# Mutating a nanobody against a peptidase A2 domain

The starting design is a nanobody that sits across strands, loops and a helix of a peptidase A2 domain-containing protein from Candidatus Hakubella thermalkaliphila. Every structure and binding outcome here is computed, not measured.

Target: MIRFPYLRIGNDSYPVIPIRLYGPDGNVLTRALLDSGARISLFQADLAQAIGVDVESGEPIYLEGIGGRILGYTHTLTYEINGHTFIGRIAFSRELLISFNLPGRHGFFENFAVVFDESRQEIRLLTE

Starting nanobody: QVQLQESGGGLVQPGGSLRLSCAASGSTSSIQFMGWYRQPPGKQREWVATILDSGKESYADSVKGRFAISRDNAKNTVYLQMNDLKPEDTAVYYCNALVGFLISWGQGTQVTVSS

The two are predicted to dock like this:
Amino acid sequence: MIRFPYLRIGNDSYPVIPIRLYGPDGNVLTRALLDSGARISLFQADLAQAIGVDVESGEPIYLEGIGGRILGYTHTLTYEINGHTFIGRIAFSRELLISFNLPGRHGFFENFAVVFDESRQEIRLLTE
Amino acid sequence: QVQLQESGGGLVQPGGSLRLSCAASGSTSSIQFMGWYRQPPGKQREWVATILDSGKESYADSVKGRFAISRDNAKNTVYLQMNDLKPEDTAVYYCNALVGFLISWGQGTQVTVSS
């Protein structure tokens, strides 16, 4: 069982976890807001470029966001959460101007039972 | 909350140089990267360069060898040194930053390369 305290931003706390993305040219540690309603994990394209992923070489996908429809590109990547390694599809977008880096149901939530514990302000990931 | 402010834009002749600056202020303790995008007249905003908190730099192919991104971590300021400027580099340049899980953008600074 893996535990992450919520991230405080001002007066609010958010269910955010650290995640490491792996690419041909290295890796990057970033953070992702957990959203069980997200259909696919979506990250800023700058992170892809920094690890040697050619964003536009991926399969195009249109994603519904707060600011309307955005264009992303899917890639199969290795990622790591608290020392546990996974392989899954991740979308990158250059149009992600006001959105968050979000783990989606495809790839992330398929691998964990997730507990949002509001009373303790923490996330628990059950690996079985 | 992070506020980003660009400076250093202007008019320059082809072959010239400019140095852009972007200062981050506010809650800057979790900046993961800072970078530059540009929007040429009548075109979509396009990525230019990124620098991670680790110092790793990445560049769009169209600017490699001519532009250099750097960061002063103590000041939370990123710079873009633009050399050998071409008319195609004419654009509004925007700074961005990833802070925690949020993207922040500056207001932009105009760069015009023309004889």
């Amino acid at each position: 069982m893996i535990r992450f305290p919520y991230l405080r931003i001002g007066n609010d706390s958010y269910p955010v976890i650290p995640i490491r993305l792996y690419g041909p040219d290295g890796n990057v540690l970033t953070r992702a807001l957990l959203d069980s309603g997200a259909r696919i994990s979506l990250f800023q394209a700058d992170l892809a470029q920094a690890i040697g992923v050619d964003v536009e070489s991926g399969e195009p996908i249109y994603l519904e966001g707060i600011g309307g429809r955005i264009l992303g590109y899917t890639h199969t990547l290795t990622y790591e959460i608290n020392g546990h390694t996974f392989i899954g599809r991740i979308a990158f977008s250059r149009e992600l101007l006001i959105s968050f880096n979000l783990p989606g149901r495809h790839g992330f939530f398929e691998n964990f039972a997730v507990v949002f514990d509001e009373s303790r302000q923490e996330i628990r990931l059950l690996t079985e | 909350q992070v506020q980003l402010q660009e400076s250093g834009g202007g008019l320059v002749q082809p072959g010239g140089s400019l140095r852009l600056s972007c200062a981050a202020s506010g809650s800057t303790s979790s900046i993961q990267f800072m970078g530059w995008y540009r929007q040429p007249p009548g075109k979509q905003r396009e990525w230019v360069a990124t620098i991670l908190d680790s110092g790793k730099e990445s560049y769009a192919d169209s600017v490699k060898g001519r532009f250099a991104i750097s960061r002063d971590n103590a000041k939370n300021t990123v710079y873009l040194q633009m050399n050998d400027l071409k008319p195609e580099d004419t654009a509004v340049y925007y700074c961005n930053a990833l802070v925690g899980f949020l993207i922040s953008w500056g207001q932009g600074t105009q760069v015009t390369v023309s004889s």

Numbering is sequential along each chain, not an antibody scheme. Binder F33, Y37 and T50 gather around target D46 in the helix, while binder Q32 hydrogen-bonds to a target strand at L29, T30 and R31. In CDR3, F101 rests on a hydrophobic target patch including L7, I9, Y14 and V16.

Each variant is built from and compared with the incumbent, the best design so far.

## S30M+F101Y

What do a CDR1 methionine and a CDR3 tyrosine do?

Result: Predicted affinity falls. Binder S30 only grazes target R31, whereas F101 occupies the hydrophobic patch. Burying a hydroxyl there may be costly, but the variant cannot be placed reliably, and neither mutation is isolated.

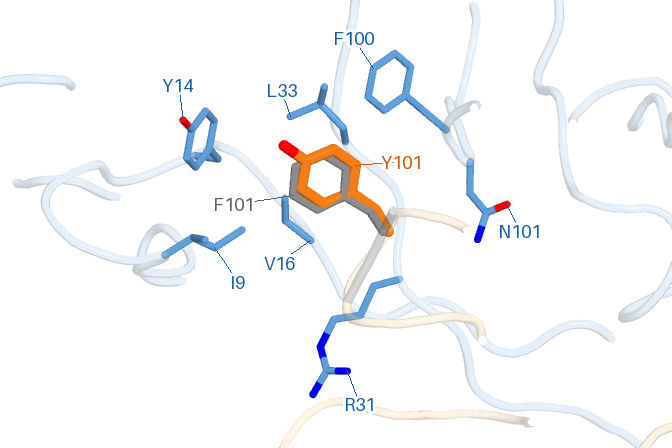
F101Y beside target I9, Y14 and V16, with the old side chain gray, the new one orange and target residues blue. Throughout, dashed lines are the polar contacts of just the one model drawn; a bond that most other predictions lack is treated as absent in the text.

## F33G+L52G

What if two hydrophobic CDR residues become glycine?

Result: The predicted loss is large. Binder F33 lies against target Q44, D46 and L47, and binder L52 against target V28 and A50. Glycine removes both side chains, which plausibly explains why no dependable pose emerges.

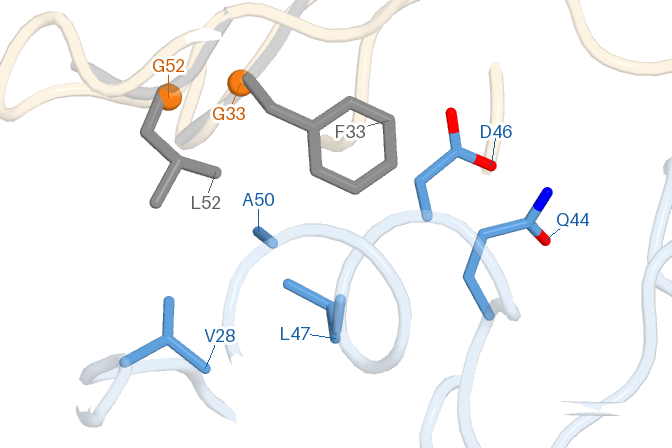
F33G+L52G overlaid on the incumbent's pose, near target V28, D46 and L47.

## F33Q+L98T

How do polar replacements in CDR1 and CDR3 fare?

Result: Predicted binding is sharply reduced. Both original side chains touch target L47, so the pair probably strips that leucine of hydrophobic cover. The new contacts are uncertain.

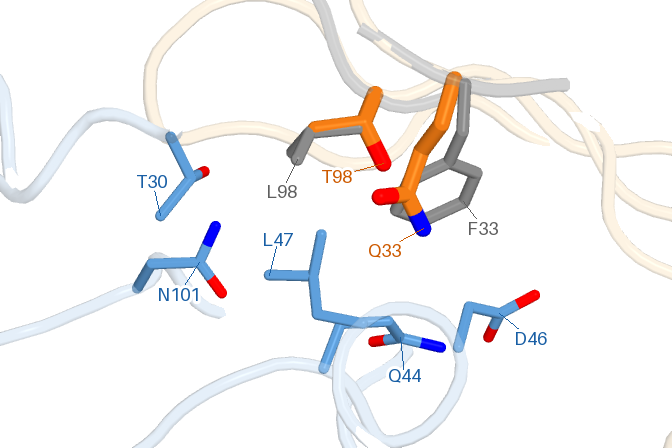
F33Q+L98T overlaid on the incumbent's pose, near target Q44, D46 and L47.

## S30P+L102F

What about proline in CDR1 and phenylalanine in CDR3?

Result: Predicted binding is essentially unchanged, and the incumbent stays. Binder F102 keeps leucine's contact with target I9 and adds target S99 and F100. However, P30 finds no stable partner and binder L98 leaves target L47, possibly offsetting the extra packing.

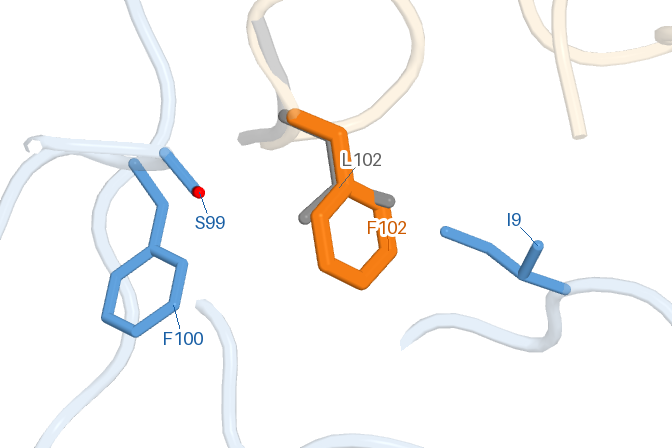
L102F beside target I9, S99 and F100.

## N96S+I103L

Do two conservative CDR3 mutations matter?

Result: Predicted affinity falls steeply. Binder N96 brushes target D46, and I103 leans on target Q44. With no trustworthy pose for the variant, these modest contacts do not explain the size of the drop.

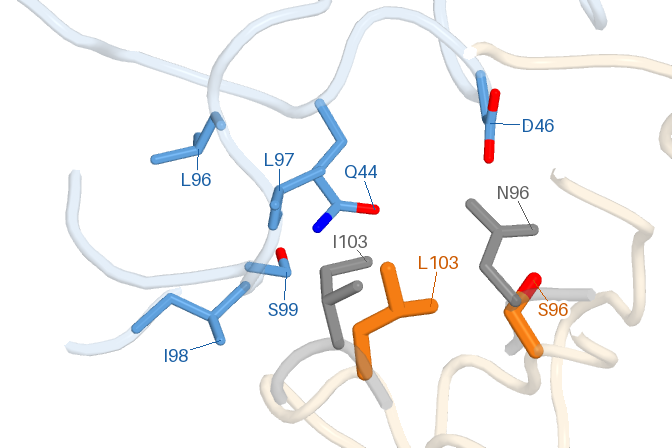
N96S+I103L beside target Q44, D46 and L97.

## T50K+L102F

What happens when a CDR2 lysine accompanies L102F?

Result: The pair is computed to be strongly unfavorable. Binder T50 hydrogen-bonds to target D46 and L102 touches target I9; their replacements cannot be located reliably. Since L102F is tolerated alongside S30P, lysine is the likelier cause, perhaps too long despite its complementary charge.

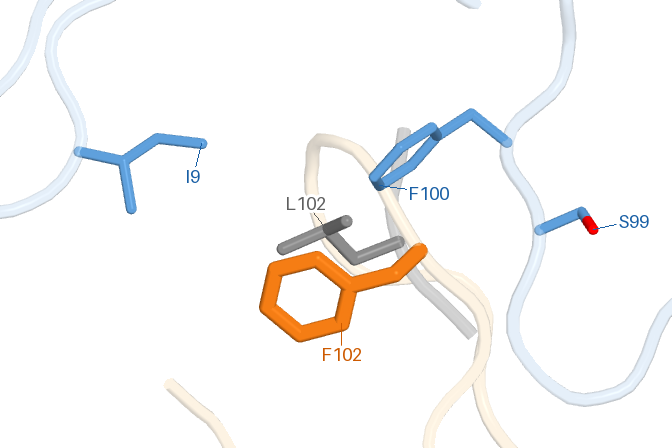
L102F overlaid on the incumbent's pose, near target I9, S99 and F100.

## S58A+G100Y

What comes of alanine in CDR2 and tyrosine in CDR3?

Result: Predicted affinity rises, and this variant becomes the incumbent. Both original residues hardly reach the target. Now binder A58 meets target Q49, and Y100 lies against target L7 and R31. The ring plausibly fills space that glycine leaves empty, though either mutation could contribute.

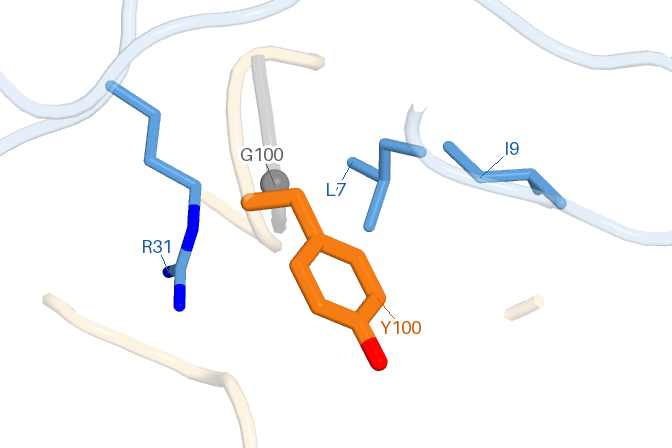
G100Y beside target L7, I9 and R31.

## N96G+Y100S

What if two CDR3 side chains shrink?

Result: A large predicted loss follows. Serine probably cannot span target L7 and R31 as tyrosine does, while glycine removes the binder's amide near target D46 and may loosen the loop. No clear binding geometry remains.

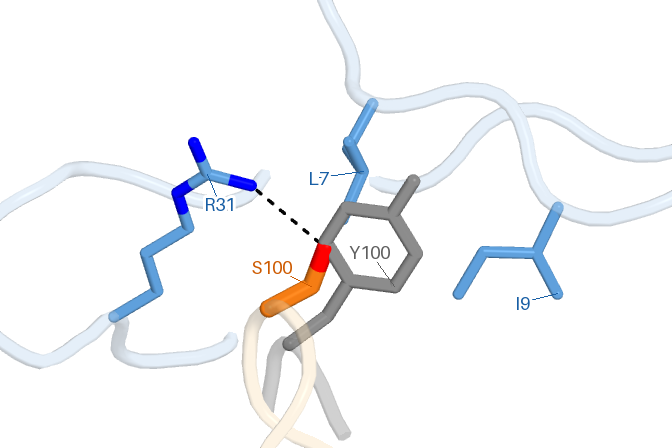
Y100S beside target L7, I9 and R31.

## Q32R+L52V

How do a CDR1 arginine and a CDR2 valine fare?

Result: They are predicted to diminish binding greatly. Binder Q32 hydrogen-bonds to target L29 and T30, and L52 touches target A50. The new pose is unresolved, but arginine may repel target R31, and valine may fall short of the helix.

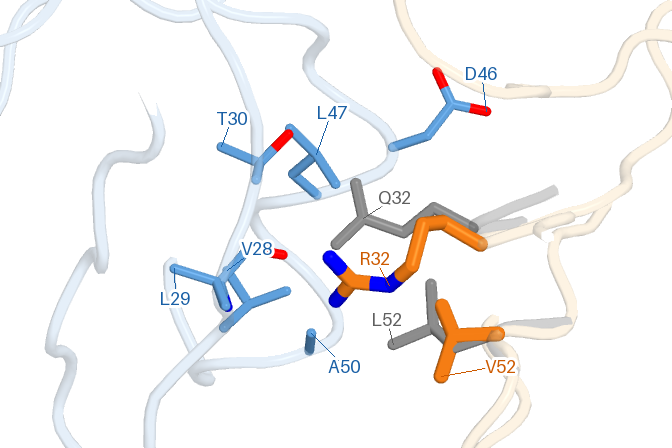
Q32R+L52V overlaid on the incumbent's pose, near target L29, T30 and A50.

## T50L+I103A

What about leucine in CDR2 with alanine in CDR3?

Result: Predicted binding is much reduced. Leucine lacks threonine's hydroxyl for target D46, and alanine has less reach than isoleucine toward target Q44. Either could matter, as the variant settles into no convincing arrangement.

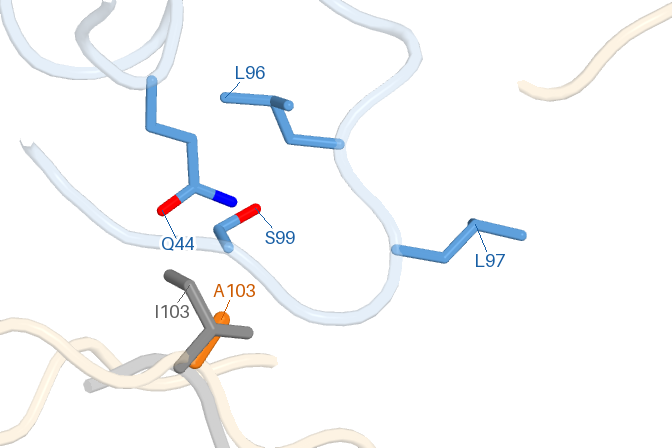
I103A beside target Q44, L96 and L97.

## T50S+L98A

What does trimming binder positions 50 and 98 do?

Result: Predicted affinity drops sharply. Serine could still hydrogen-bond to target D46, so the cost may lie in losing threonine's methyl group or leucine's contact with target L47. The pose is too uncertain to tell.

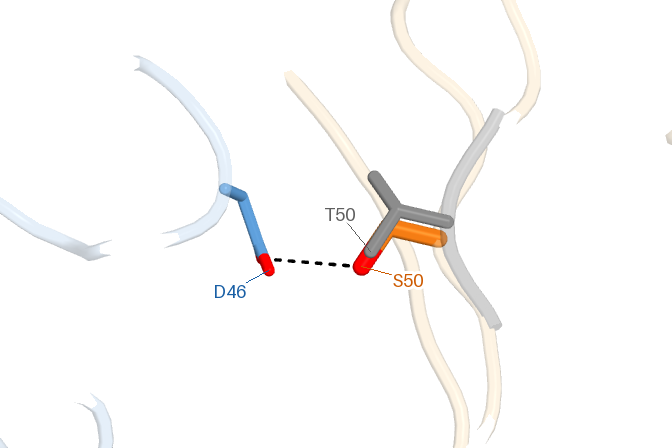
T50S beside target D46.

## T50D+L98G

And if those positions become aspartate and glycine?

Result: This is computed to be highly unfavorable. An acid replaces a hydrogen-bond partner of target D46, inviting repulsion, and glycine offers target L47 no side chain. Without a reliable pose, both explanations remain inferences.

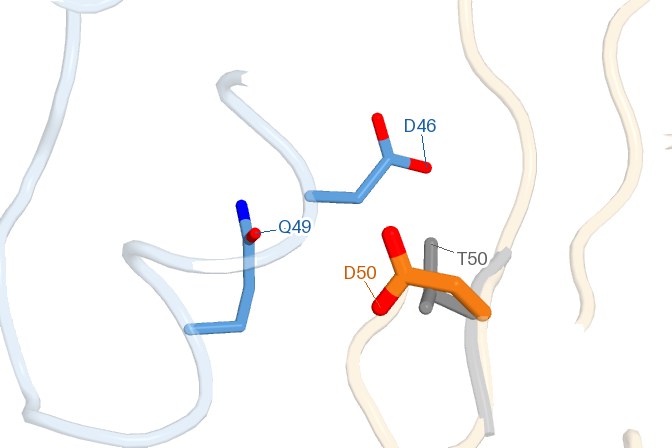
T50D overlaid on the incumbent's pose, near target D46 and Q49.

## K56R+Y100V

What do arginine in CDR2 and valine in CDR3 change?

Result: Predicted binding is reduced. Binder R56 preserves lysine's hydrogen bonds to the target backbone at D25 and A50, and V100 still touches target L7 and R31. Binder Q32 leaves target L47, but such similar contacts explain little; valine may simply cover less surface.

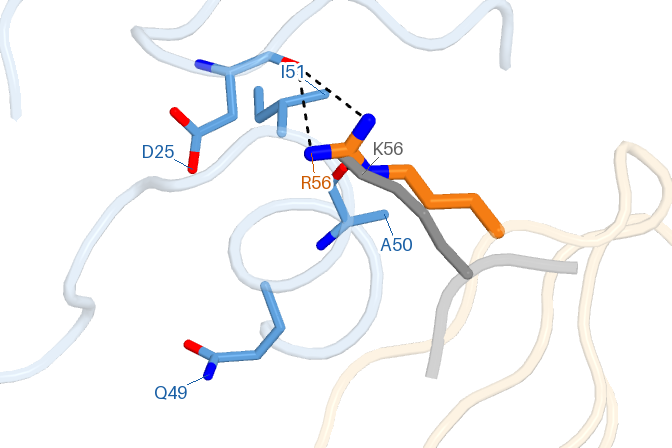
K56R beside target D25 and A50.

## L98Q+L102I

What if two CDR3 leucines become glutamine and isoleucine?

Result: The pair brings a predicted loss. Binder Q98 trades packing against target L47 for a hydrogen bond to target T30, while binder Q32 loses its own bond there. I102 only skims target F100, which leucine rests against. The new bond may not repay these costs.

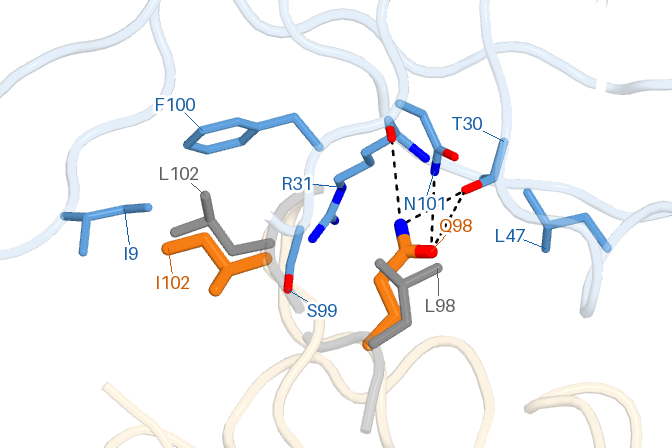
L98Q+L102I beside target T30, L47 and F100.

## F33Y+T50I

What happens when CDR1 gains a hydroxyl and CDR2 gives one up?

Result: Predicted affinity falls. Binder Y33 hydrogen-bonds to target D46 but leaves target Q44, while I50 touches target D46 and A50 without threonine's hydrogen bond. Binder Q32 also loses its bond to the target L29 backbone, suggesting a shifted fit.

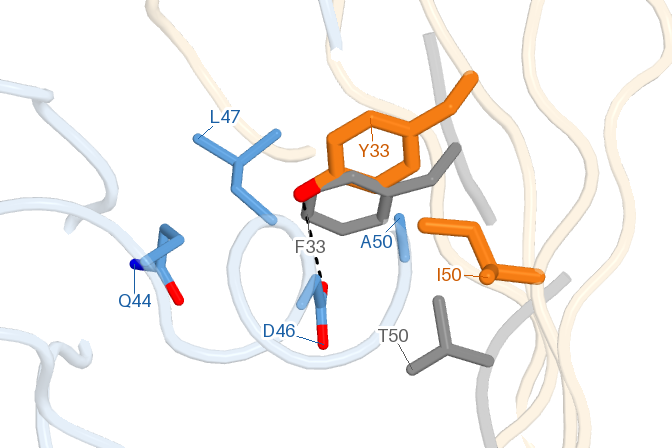
F33Y+T50I beside target Q44, D46 and A50.

## Q32E+S54T

How do a CDR1 glutamate and a CDR2 threonine fare?

Result: They are predicted to boost binding, and both pass into the incumbent. Binder E32 keeps glutamine's hydrogen bond to target T30, gives up target L29 and L47, and forms a salt bridge with target R31. Position 54 has no lasting contact before or after. Charge pairing is a plausible, unisolated cause, even as binder T50 loses its bond to target D46 and N96 gains one.

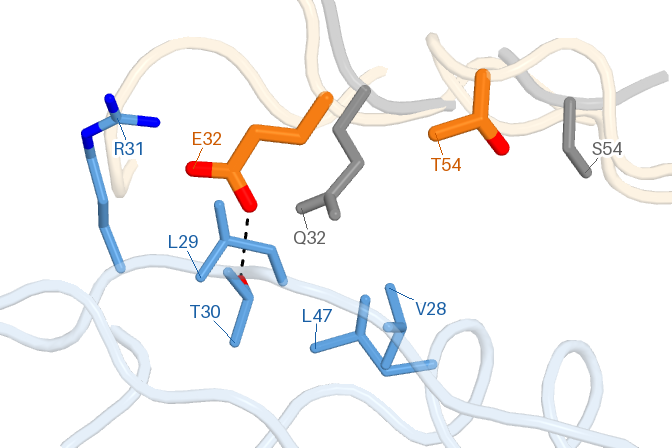
Q32E+S54T with target L29, T30 and R31.

## K56E+N96R

What about an acid in CDR2 and a base in CDR3?

Result: Predicted binding is greatly reduced. Binder R96 replaces asparagine's hydrogen bond to target D46 with a salt bridge and also bonds to target Q44. But E56 loses lysine's hold on the target D25 backbone, perhaps repelled by that acid. A new salt bridge need not mean a predicted gain.

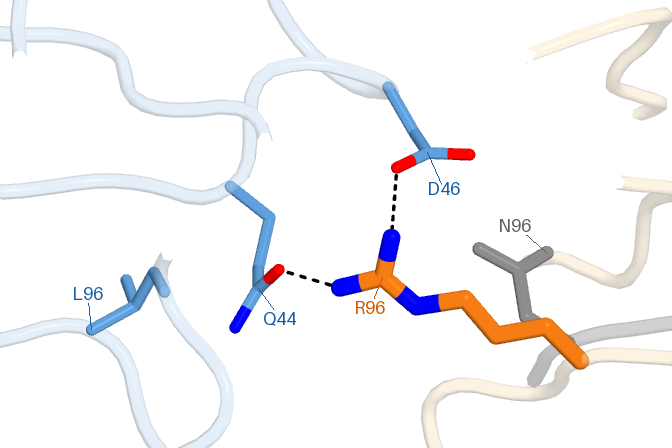
N96R beside target Q44 and D46.

## S30D+L98K

What about an acid in CDR1 and a base in CDR3?

Result: Predicted binding is improved, giving a new incumbent. Binder D30 forms a salt bridge with target R31, where serine has no stable contact. L98 by now only grazes target T30 and N101, whereas K98 hydrogen-bonds to target T30 and Q44. Both seem to put underused positions to work.

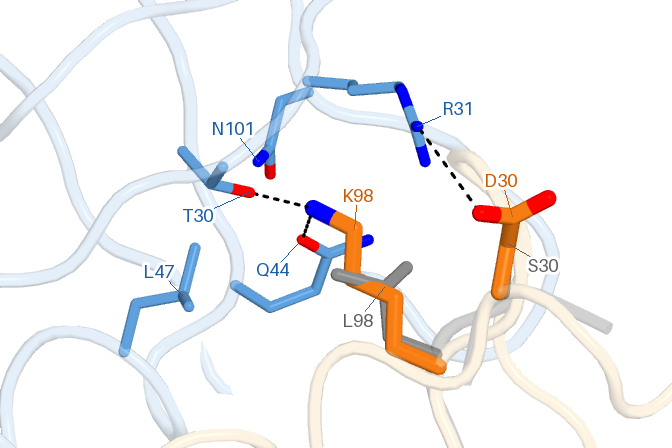
S30D+L98K beside target T30, R31 and Q44.

## What this target wants from a binder

The best design overall carries S30D+Q32E+S54T+S58A+L98K+G100Y. Its predicted binding is far better than the start's, with moderate confidence in the modelled interface.

Final nanobody: QVQLQESGGGLVQPGGSLRLSCAASGSTSDIEFMGWYRQPPGKQREWVATILDTGKEAYADSVKGRFAISRDNAKNTVYLQMNDLKPEDTAVYYCNAKVYFLISWGQGTQVTVSS

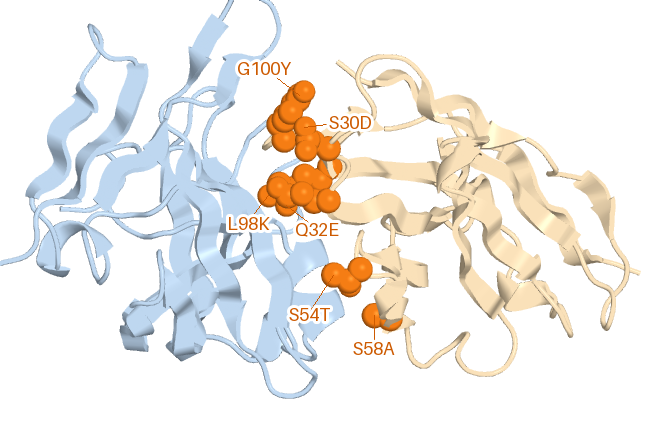
The whole final complex, with the target pale blue, the binder pale orange and side chains that differ from the start as orange spheres.

Because mutations come in pairs, single-position preferences are inferences. The predictions favor acids at binder positions 30 and 32, near target R31, and aromatic Y100 and F101 over the hydrophobic patch around target L7 and I9. They favor lysine at 56, facing target D25, and at 98, reaching target T30 and Q44.

Around the target's D46 helix and neighboring strands, they favor keeping binder F33, W47, L52 and I103 for packing, with Y37 and N96 as hydrogen-bond partners. Binder T50 is also worth keeping: although its bond to target D46 disappears, every variant replacing it shows a predicted loss.

The predictions argue against shrinking the binder's packing residues, placing like charges near target R31 or D25, and assuming that target D46 will welcome a long basic side chain.